The surface to be covered lies on a peroxiredoxin-like family protein from Cerasicoccus. It combines a largely hydrophobic helical patch with neighbouring loops that offer polar side chains and backbone groups.

Target sequence: MSAVEIGQPLPNSIRALPLLRGDGESVSVESLIAQPALVLVFLRHFGCLACREHVGLWKPHLATFAELGVRVNFVGNGDVDHLRGFIEKAGLANEPADVLTDPEQVVYAALGLENSVASVLSPGAMFNALRAVARGNLQTSVEGDPTQQGGVLIVDGEGKVALLHREARLGDYLPVEQALQTVKSLA

Starting binder, a 66-residue minibinder: SDYDRRVNAYNPQIIEQAGDDKEALAGLINSVMAALAEGVQAGKSEAEINEAVLEVMRRFLEELDQ

Modelled complex:
């Protein structure tokens, strides 16, 4: 029901929703909103081979986001143990980024992110999966909901939506340069 | 392509027969991704990998049918 619209405040119903940190601490989306922007990068799940490809595309830019005052938040939907394992496997322990999880997928659902078998097993999704494997992303496990797709939410320091990308299928990533341009326009 | 047609033929059957069984679907999806990874590691051709993926999907449907 609540519409997430660019240029409008992120709805209070979404702001109140919880995310978990690696230590199990629950924080609201509202508590993460800060100047100049909040960047949430929603992953499919922590065991997804495409998700390491996805994080790998962001990693060269994380310092630039940090220079603009933004620590990027990667969000999965596994449990806290999956989250902590992902920090190590994705090489994020010493990066200026944080990892959170939404195990009940309530934030995913509220943002209208795709959740379907076809988004993962369609020919286009399978081509993208093969691309990720060919780039060296060979490990796979079920560490969350494997039919869940990701996206990117950027909210400015006043709580207005600056960008919402909904991935239509596995491997349908927002170009990181577009996210960076958005943050630069808010700084 | 022949692969695309066969995948598209399996997907509706998977959705219909598995329904809301998230655990079964998770197992299927992980098995498909593992077949992709194993084939690449073994140096298999794309055609060989595609056949392995289709076989995973076929076995899944067969097991649901009992």
């Amino acid at each position: 029901m609540s519409a997430v619209e660019i240029g409008q405040p992120l709805p209070n119903s979404i702001r109140a929703l919880p995310l978990l940190r690696g230590d199990g601490e629950s924080v609201s989306v509202e508590s993460l909103i800060a100047q100049p922007a909040l960047v949430l990068v929603f992953l499919r799940h922590f065991g997804c081979l495409a998700c390491r490809e996805h994080v790998g595309l962001w990693k060269p830019h994380l310092a630039t986001f940090a220079e603009l005052g933004v620590r990027v938040n990667f969000v999965g939907n596994g449990d806290v143990d999956h989250l902590r394992g992902f920090i190590e496997k994705a090489g994020l322990a010493n990066e200026p980024a944080d990892v959170l999880t939404d195990p009940e997928q309530v934030v995913y659902a509220a943002l209208g992110l795709e959740n379907s078998v076809a988004s993962v097993l369609s020919p286009g999704a399978m081509f993208n999966a093969l691309r990720a494997v060919a780039r060296g992303n060979l490990q796979t496990s079920v560490e969350g909901d494997p039919t869940q797709q990701g996206g990117v939410l950027i909210v400015d320091g006043e709580g207005k939506v600056a960008l919402l990308h909904r991935e239509a299928r596995l491997g349908d990533y927002l170009p990181v340069e577009q996210a960076l341009q958005t943050v630069k326009s808010l700084a | 392509s022949d692969y695309d047609r066969r995948v598209n033929a399996y997907n509706p059957q998977i959705i219909e027969q598995a329904g809301d069984d998230k655990e079964a679907l998770a197992g299927l999806i992980n098995s498909v991704m593992a077949a992709l990874a194993e084939g690449v590691q073994a140096g298999k051709s794309e055609a060989e990998i595609n056949e392995a993926v289709l076989e995973v999907m076929r076995r899944f449907l067969e097991e649901l049918d009992q």

The binder lays its second helix across this surface, flanked by its first and third. Every structure here is a computer model, and computation alone decides whether a swap helps, harms or leaves binding unchanged. Swaps are always in the binder, and each design is made from and compared with the best so far, called the template.

## Design 1

Problem: L36 in helix 2 touches the target's A129, and V53 in helix 3 touches its M126. What does L36→V + V53→F do?

Solution: The pair is predicted to weaken binding. No reliable complex emerges, so contacts cannot show whether the shorter or the bulkier side chain is responsible.

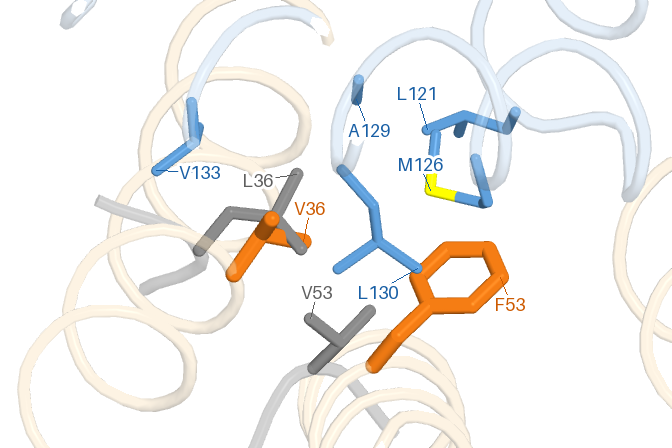
L36→V + V53→F near the target's M126 and A129, with old side chains gray, new ones orange and target residues blue. These views use one predicted model apiece and draw its polar contacts as dashes; the text follows the consensus of the predictions, so the two can differ.

## Design 2

Problem: I29 nestles among the target's V120, L121 and P146, while L36 meets its A129. How does I29→L + L36→F fare?

Solution: A much weaker binder is expected, and its placement is uncertain. Both swaps stay hydrophobic, so shape may be the difficulty.

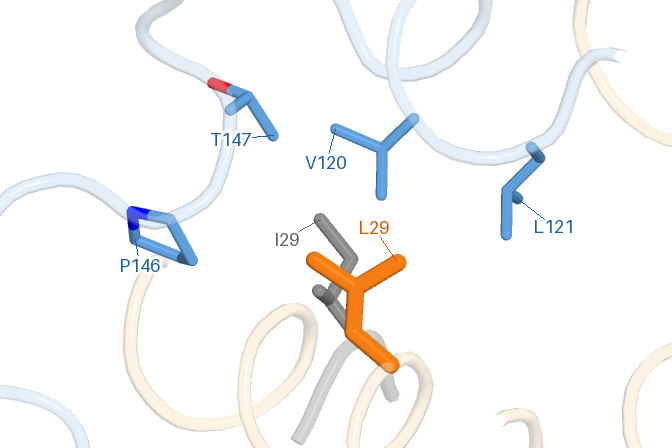
I29→L beside the target's V120, L121 and P146.

## Design 3

Problem: What happens with L36→A alone, which trims the side chain facing the target's A129?

Solution: It is predicted to be deleterious, with no dependable binding mode. All the replacements at 36 accompany losses, suggesting that leucine's size and shape suit this spot.

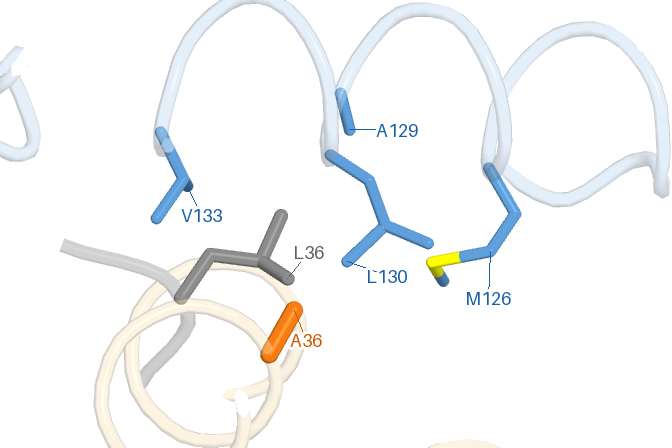
L36→A near the target's A129, L130 and V133.

## Design 4

Problem: A34 in helix 2 only grazes the target's T140. What follows from A34→L?

Solution: This swap is predicted to strengthen binding greatly, and the design becomes the template. Leucine rests against T140, probably burying threonine's methyl group where alanine could hardly reach.

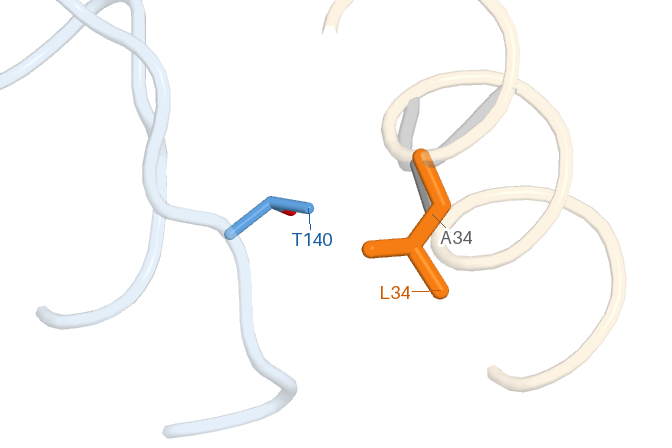
A34→L next to the target's T140.

## Design 5

Problem: P12 in helix 1 has no lasting target contact. N30 hydrogen-bonds to the target's T140 and S141 backbone, and touches its V142. What about P12→R + N30→Q?

Solution: The design is superior by the score, and both swaps join L34 in the template. Q30 bonds to the side chain and backbone of T140, giving up the bond to S141, while R12 makes no steady contact. Glutamine's reach may help, as may removing a proline from a helix, but the effects cannot be separated.

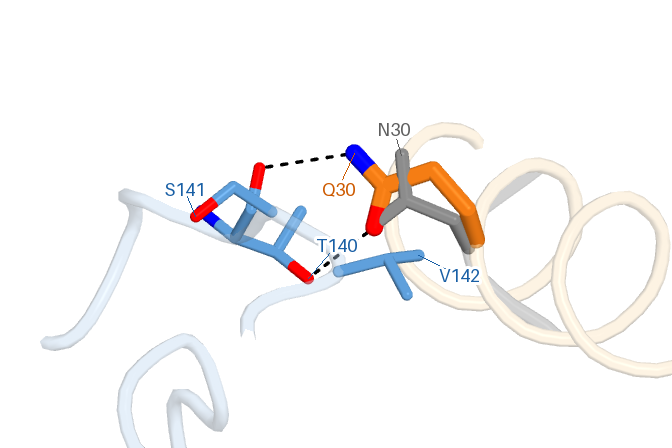
N30→Q alongside the target's T140, S141 and V142.

## Design 6

Problem: V7 in helix 1 lies against the target's S122 and P123, and Q41 in helix 2 against its L138. How does V7→E + Q41→E compare?

Solution: The pair is predicted to be strongly deleterious, and no convincing complex forms. Negative charge beside nonpolar groups could be costly at either site.

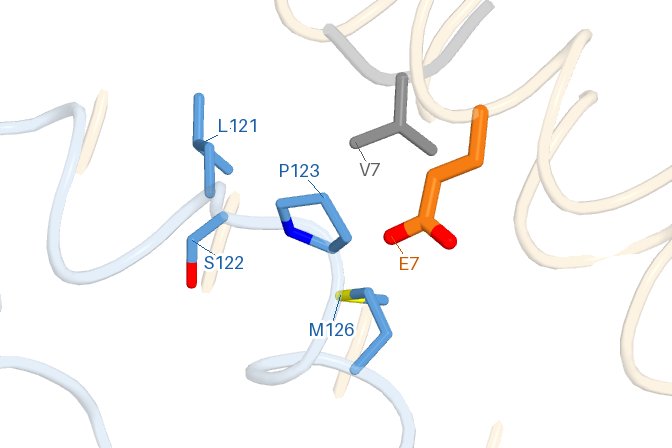
V7→E by the target's S122 and P123.

## Design 7

Problem: N8 touches the target's P123, and M33 reaches its L49, A129 and T140. What is the effect of N8→E + M33→F?

Solution: A weaker binder is expected. E8 still meets P123, and F33 adds the target's V120 and L170 to methionine's partners. The wider contact does not explain the loss, which could come from a crowded ring or the new charge.

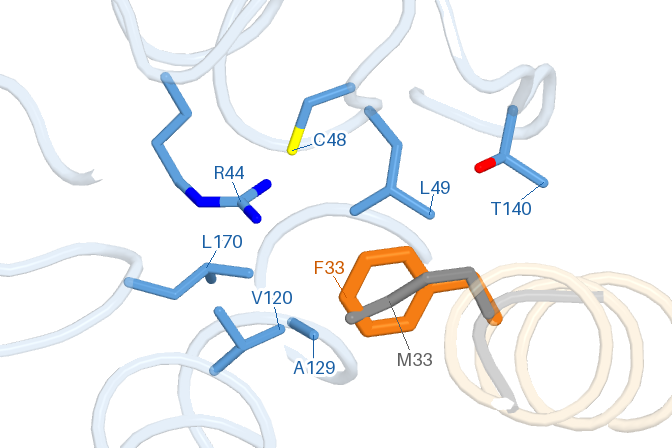
M33→F among the target's L49, V120, A129, T140 and L170.

## Design 8

Problem: K22 forms a salt bridge with the target's D145 and hydrogen-bonds to its N115 and T147. V40 touches the target's V133. What does K22→R + V40→A bring?

Solution: The result is far inferior by the score. R22 leans on D145 without the salt bridge or hydrogen bonds, and A40 only brushes the target's L130 and V133. Either loss could matter, and keeping a positive charge does not preserve lysine's network.

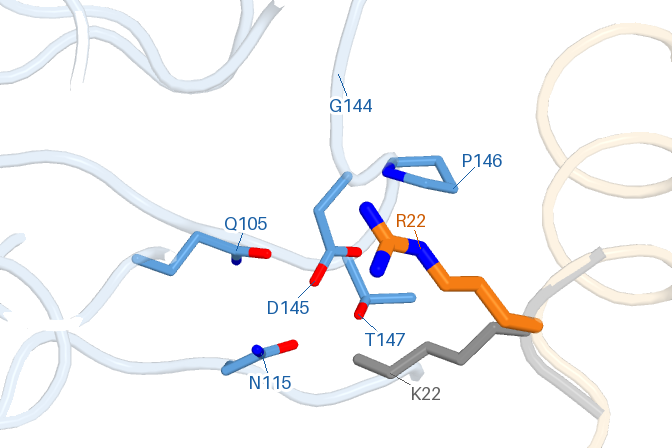
K22→R near the target's N115, D145 and T147.

## Design 9

Problem: V7 touches the target's S122 and P123, and Q30 bonds to its T140. Where does V7→W + Q30→N lead?

Solution: Binding is predicted to weaken sharply, with no trustworthy docking. Earlier templates accommodate N30, so the bulky tryptophan is the likelier cause, though it is not tested alone.

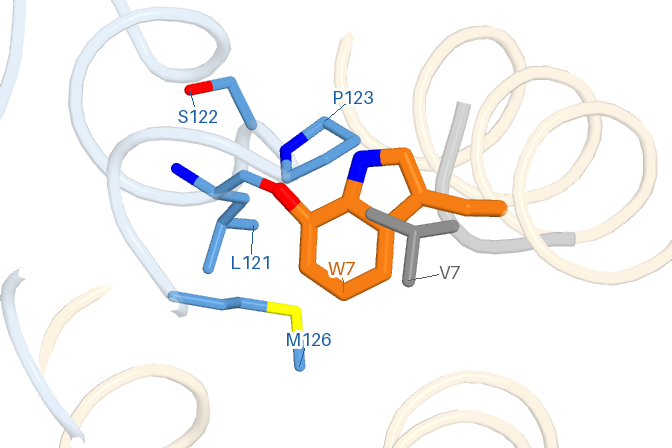
V7→W beside the target's S122 and P123.

## Design 10

Problem: A37 in helix 2 sits against the target's L138. What does the added hydroxyl of A37→S do?

Solution: It is predicted to be deleterious. Serine only skims the target's V133, L138 and Q139. The binder's Q30 shifts its side-chain hydrogen bond from the target's T140 to Q139, and its A26 loses the target's V142. A polar group in this nonpolar spot may unsettle the fit along the loop.

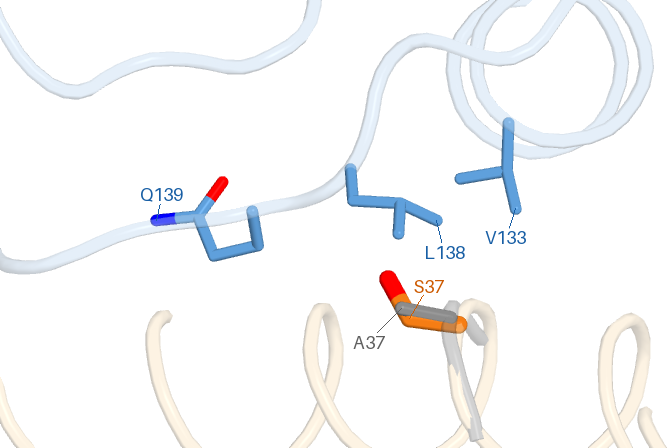
A37→S near the target's V133, L138 and Q139.

## Design 11

Problem: M33 spans the target's L49, A129 and T140, and Q41 touches its L138. How does M33→S + Q41→V perform?

Solution: This is expected to be a far weaker binder. V41 keeps L138, but S33 loses A129, and the binder's Q30 lets go of T140. Serine may leave a cavity, although valine could share the blame.

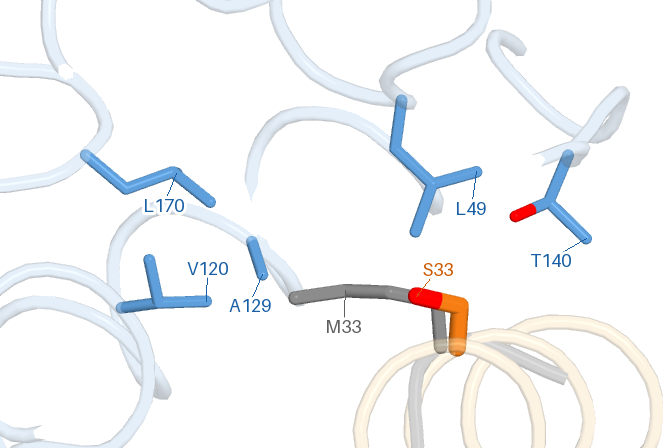
M33→S amid the target's L49, A129 and T140.

## Design 12

Problem: Q41 touches the target's L138. What comes of Q41→M by itself?

Solution: The design is inferior by the score. Methionine meets the same leucine, so the contacts leave the loss unexplained. Glutamine's neutral amide may suit this edge of the interface better.

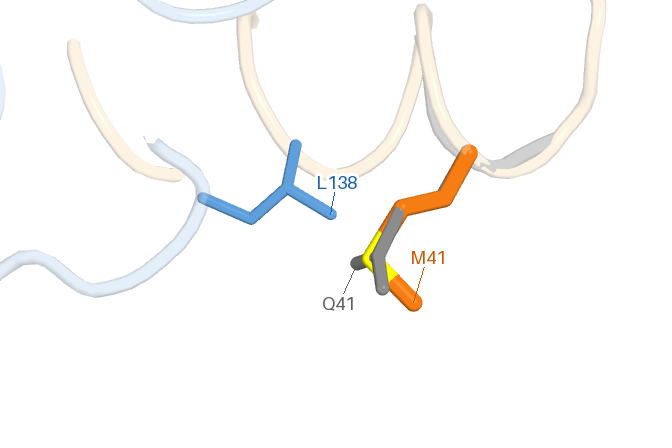
Q41→M next to the target's L138.

## Design 13

Problem: E46 in helix 3 rests against the target's L130. What does E46→V change?

Solution: The swap is predicted to be neutral, and the template stays. Valine also touches L130, suggesting that this contact does not depend on charge.

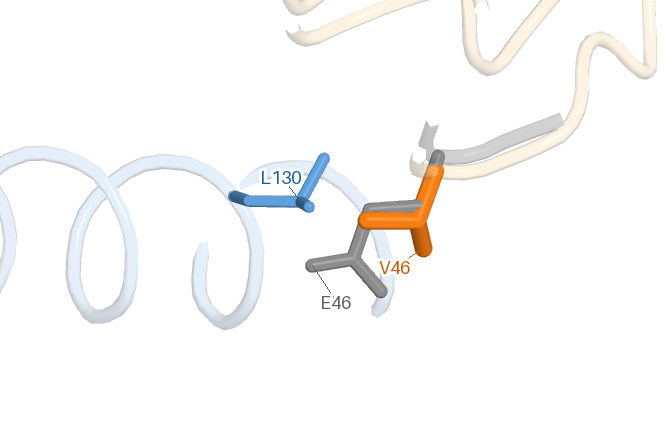
E46→V beside the target's L130.

## Design 14

Problem: How does M33→H fare, in the position that contacts the target's L49, A129 and T140?

Solution: Predicted binding is about the same, so M33 is kept. Histidine retains L49 and T140 but not A129, and the binder's Q30 loses its bond to the T140 side chain. New contacts, from the binder's L36 to the target's L130 and from its K22 to the target's D145, may compensate.

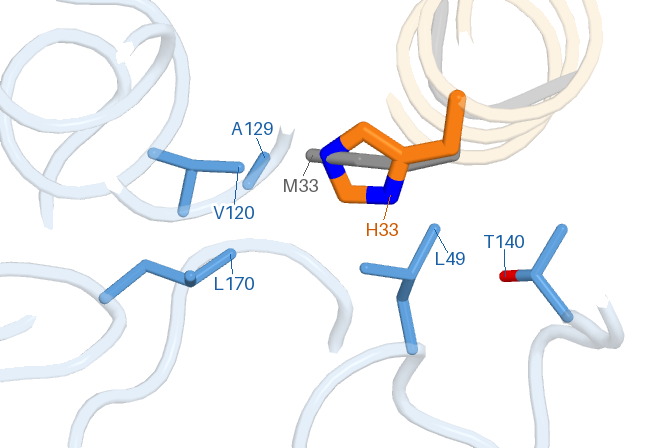
M33→H among the target's L49, A129 and T140.

## Design 15

Problem: A26 in helix 2 faces the target's V142 and P146. What happens with A26→F?

Solution: The swap is predicted to weaken binding severely, and the binder finds no well-defined position. The helix probably runs too close to this loop to admit a ring.

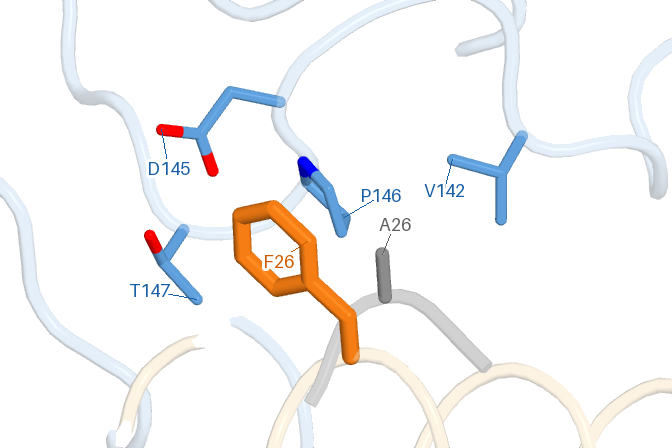
A26→F by the target's V142 and P146.

## Design 16

Problem: N11 in helix 1 both touches the target's L121 and hydrogen-bonds to its backbone. What is the result of N11→S?

Solution: A much weaker binder is expected. Serine keeps the bond but not the packing. The binder's I29 also loses L121 and its Q30 no longer bonds to the target's T140, although its L36 gains the target's L130. The shorter side chain may satisfy the backbone only by shifting the binder.

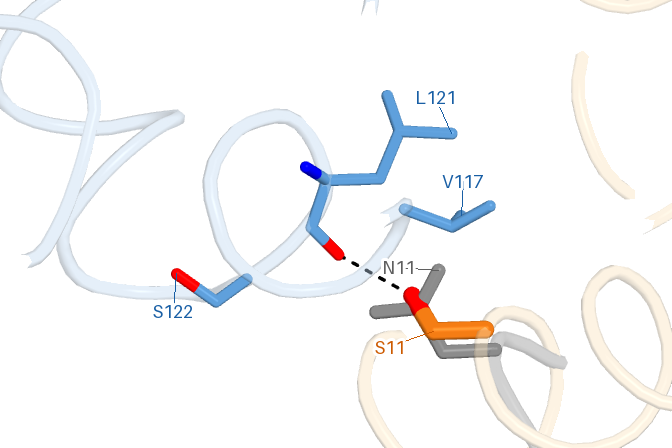
N11→S near the target's V117, L121 and S122.

## Design 17

Problem: What does A26→W do where alanine meets the target's V142 and P146?

Solution: It is predicted to be highly deleterious, with no credible complex. As with phenylalanine, lack of room is the likely reason.

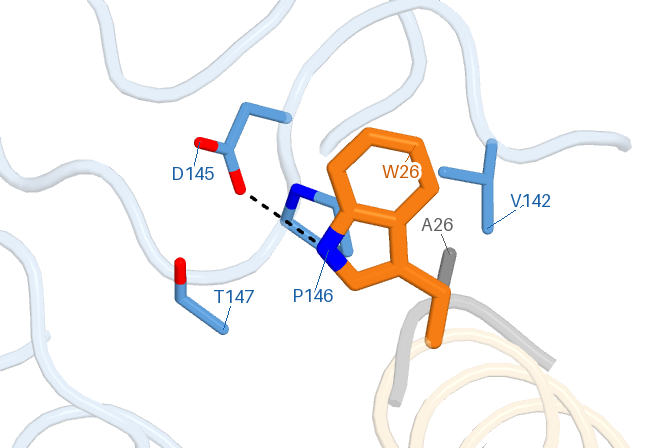
A26→W by the target's V142 and P146.

## What this target wants

The best overall is design 5, carrying P12→R + N30→Q + A34→L. It is expected to be a far stronger binder than the start, and its interface is modelled with confidence.

Final sequence: SDYDRRVNAYNRQIIEQAGDDKEALAGLIQSVMLALAEGVQAGKSEAEINEAVLEVMRRFLEELDQ

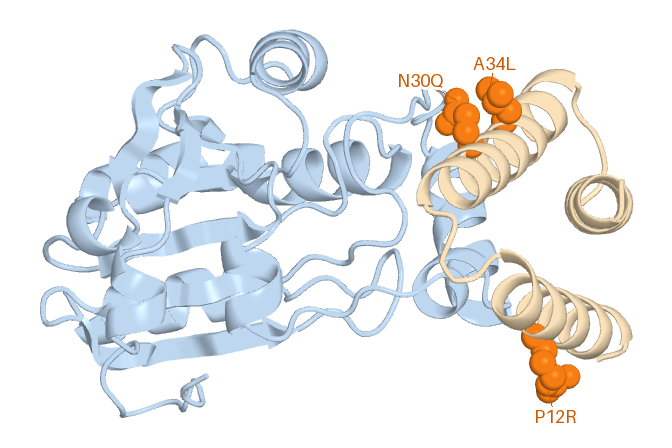
The whole final complex, with the target pale blue, the binder pale orange and the side chains that differ from the start as orange spheres.

The predictions favor a closely fitted hydrophobic face on helix 2. Leucine at binder position 34, against the target's T140, is the clearest gain. Leucine is also preferred at 36, and alanine at 26 and 37. Position 33 accepts methionine or histidine. The binder's L25, L28, I29 and V32 cover the target's V117, V120 and L121, though none is tested alone.

Around that face, the predictions favor polar side chains of the right reach: N11 for the target's L121 backbone, K22 for its N115, D145 and T147, Q30 for its T140, and Q41 beside its L138. Support for K22, Q30, R12, V7 and V40 comes only from paired swaps. Position 46 takes glutamate or valine.

They disfavor large aromatic rings at 26, shortened side chains at 11 and 36, serine at 37 and methionine at 41. Extra bulk appears useful where it closes a gap, and costly where the binder already lies tight against the target.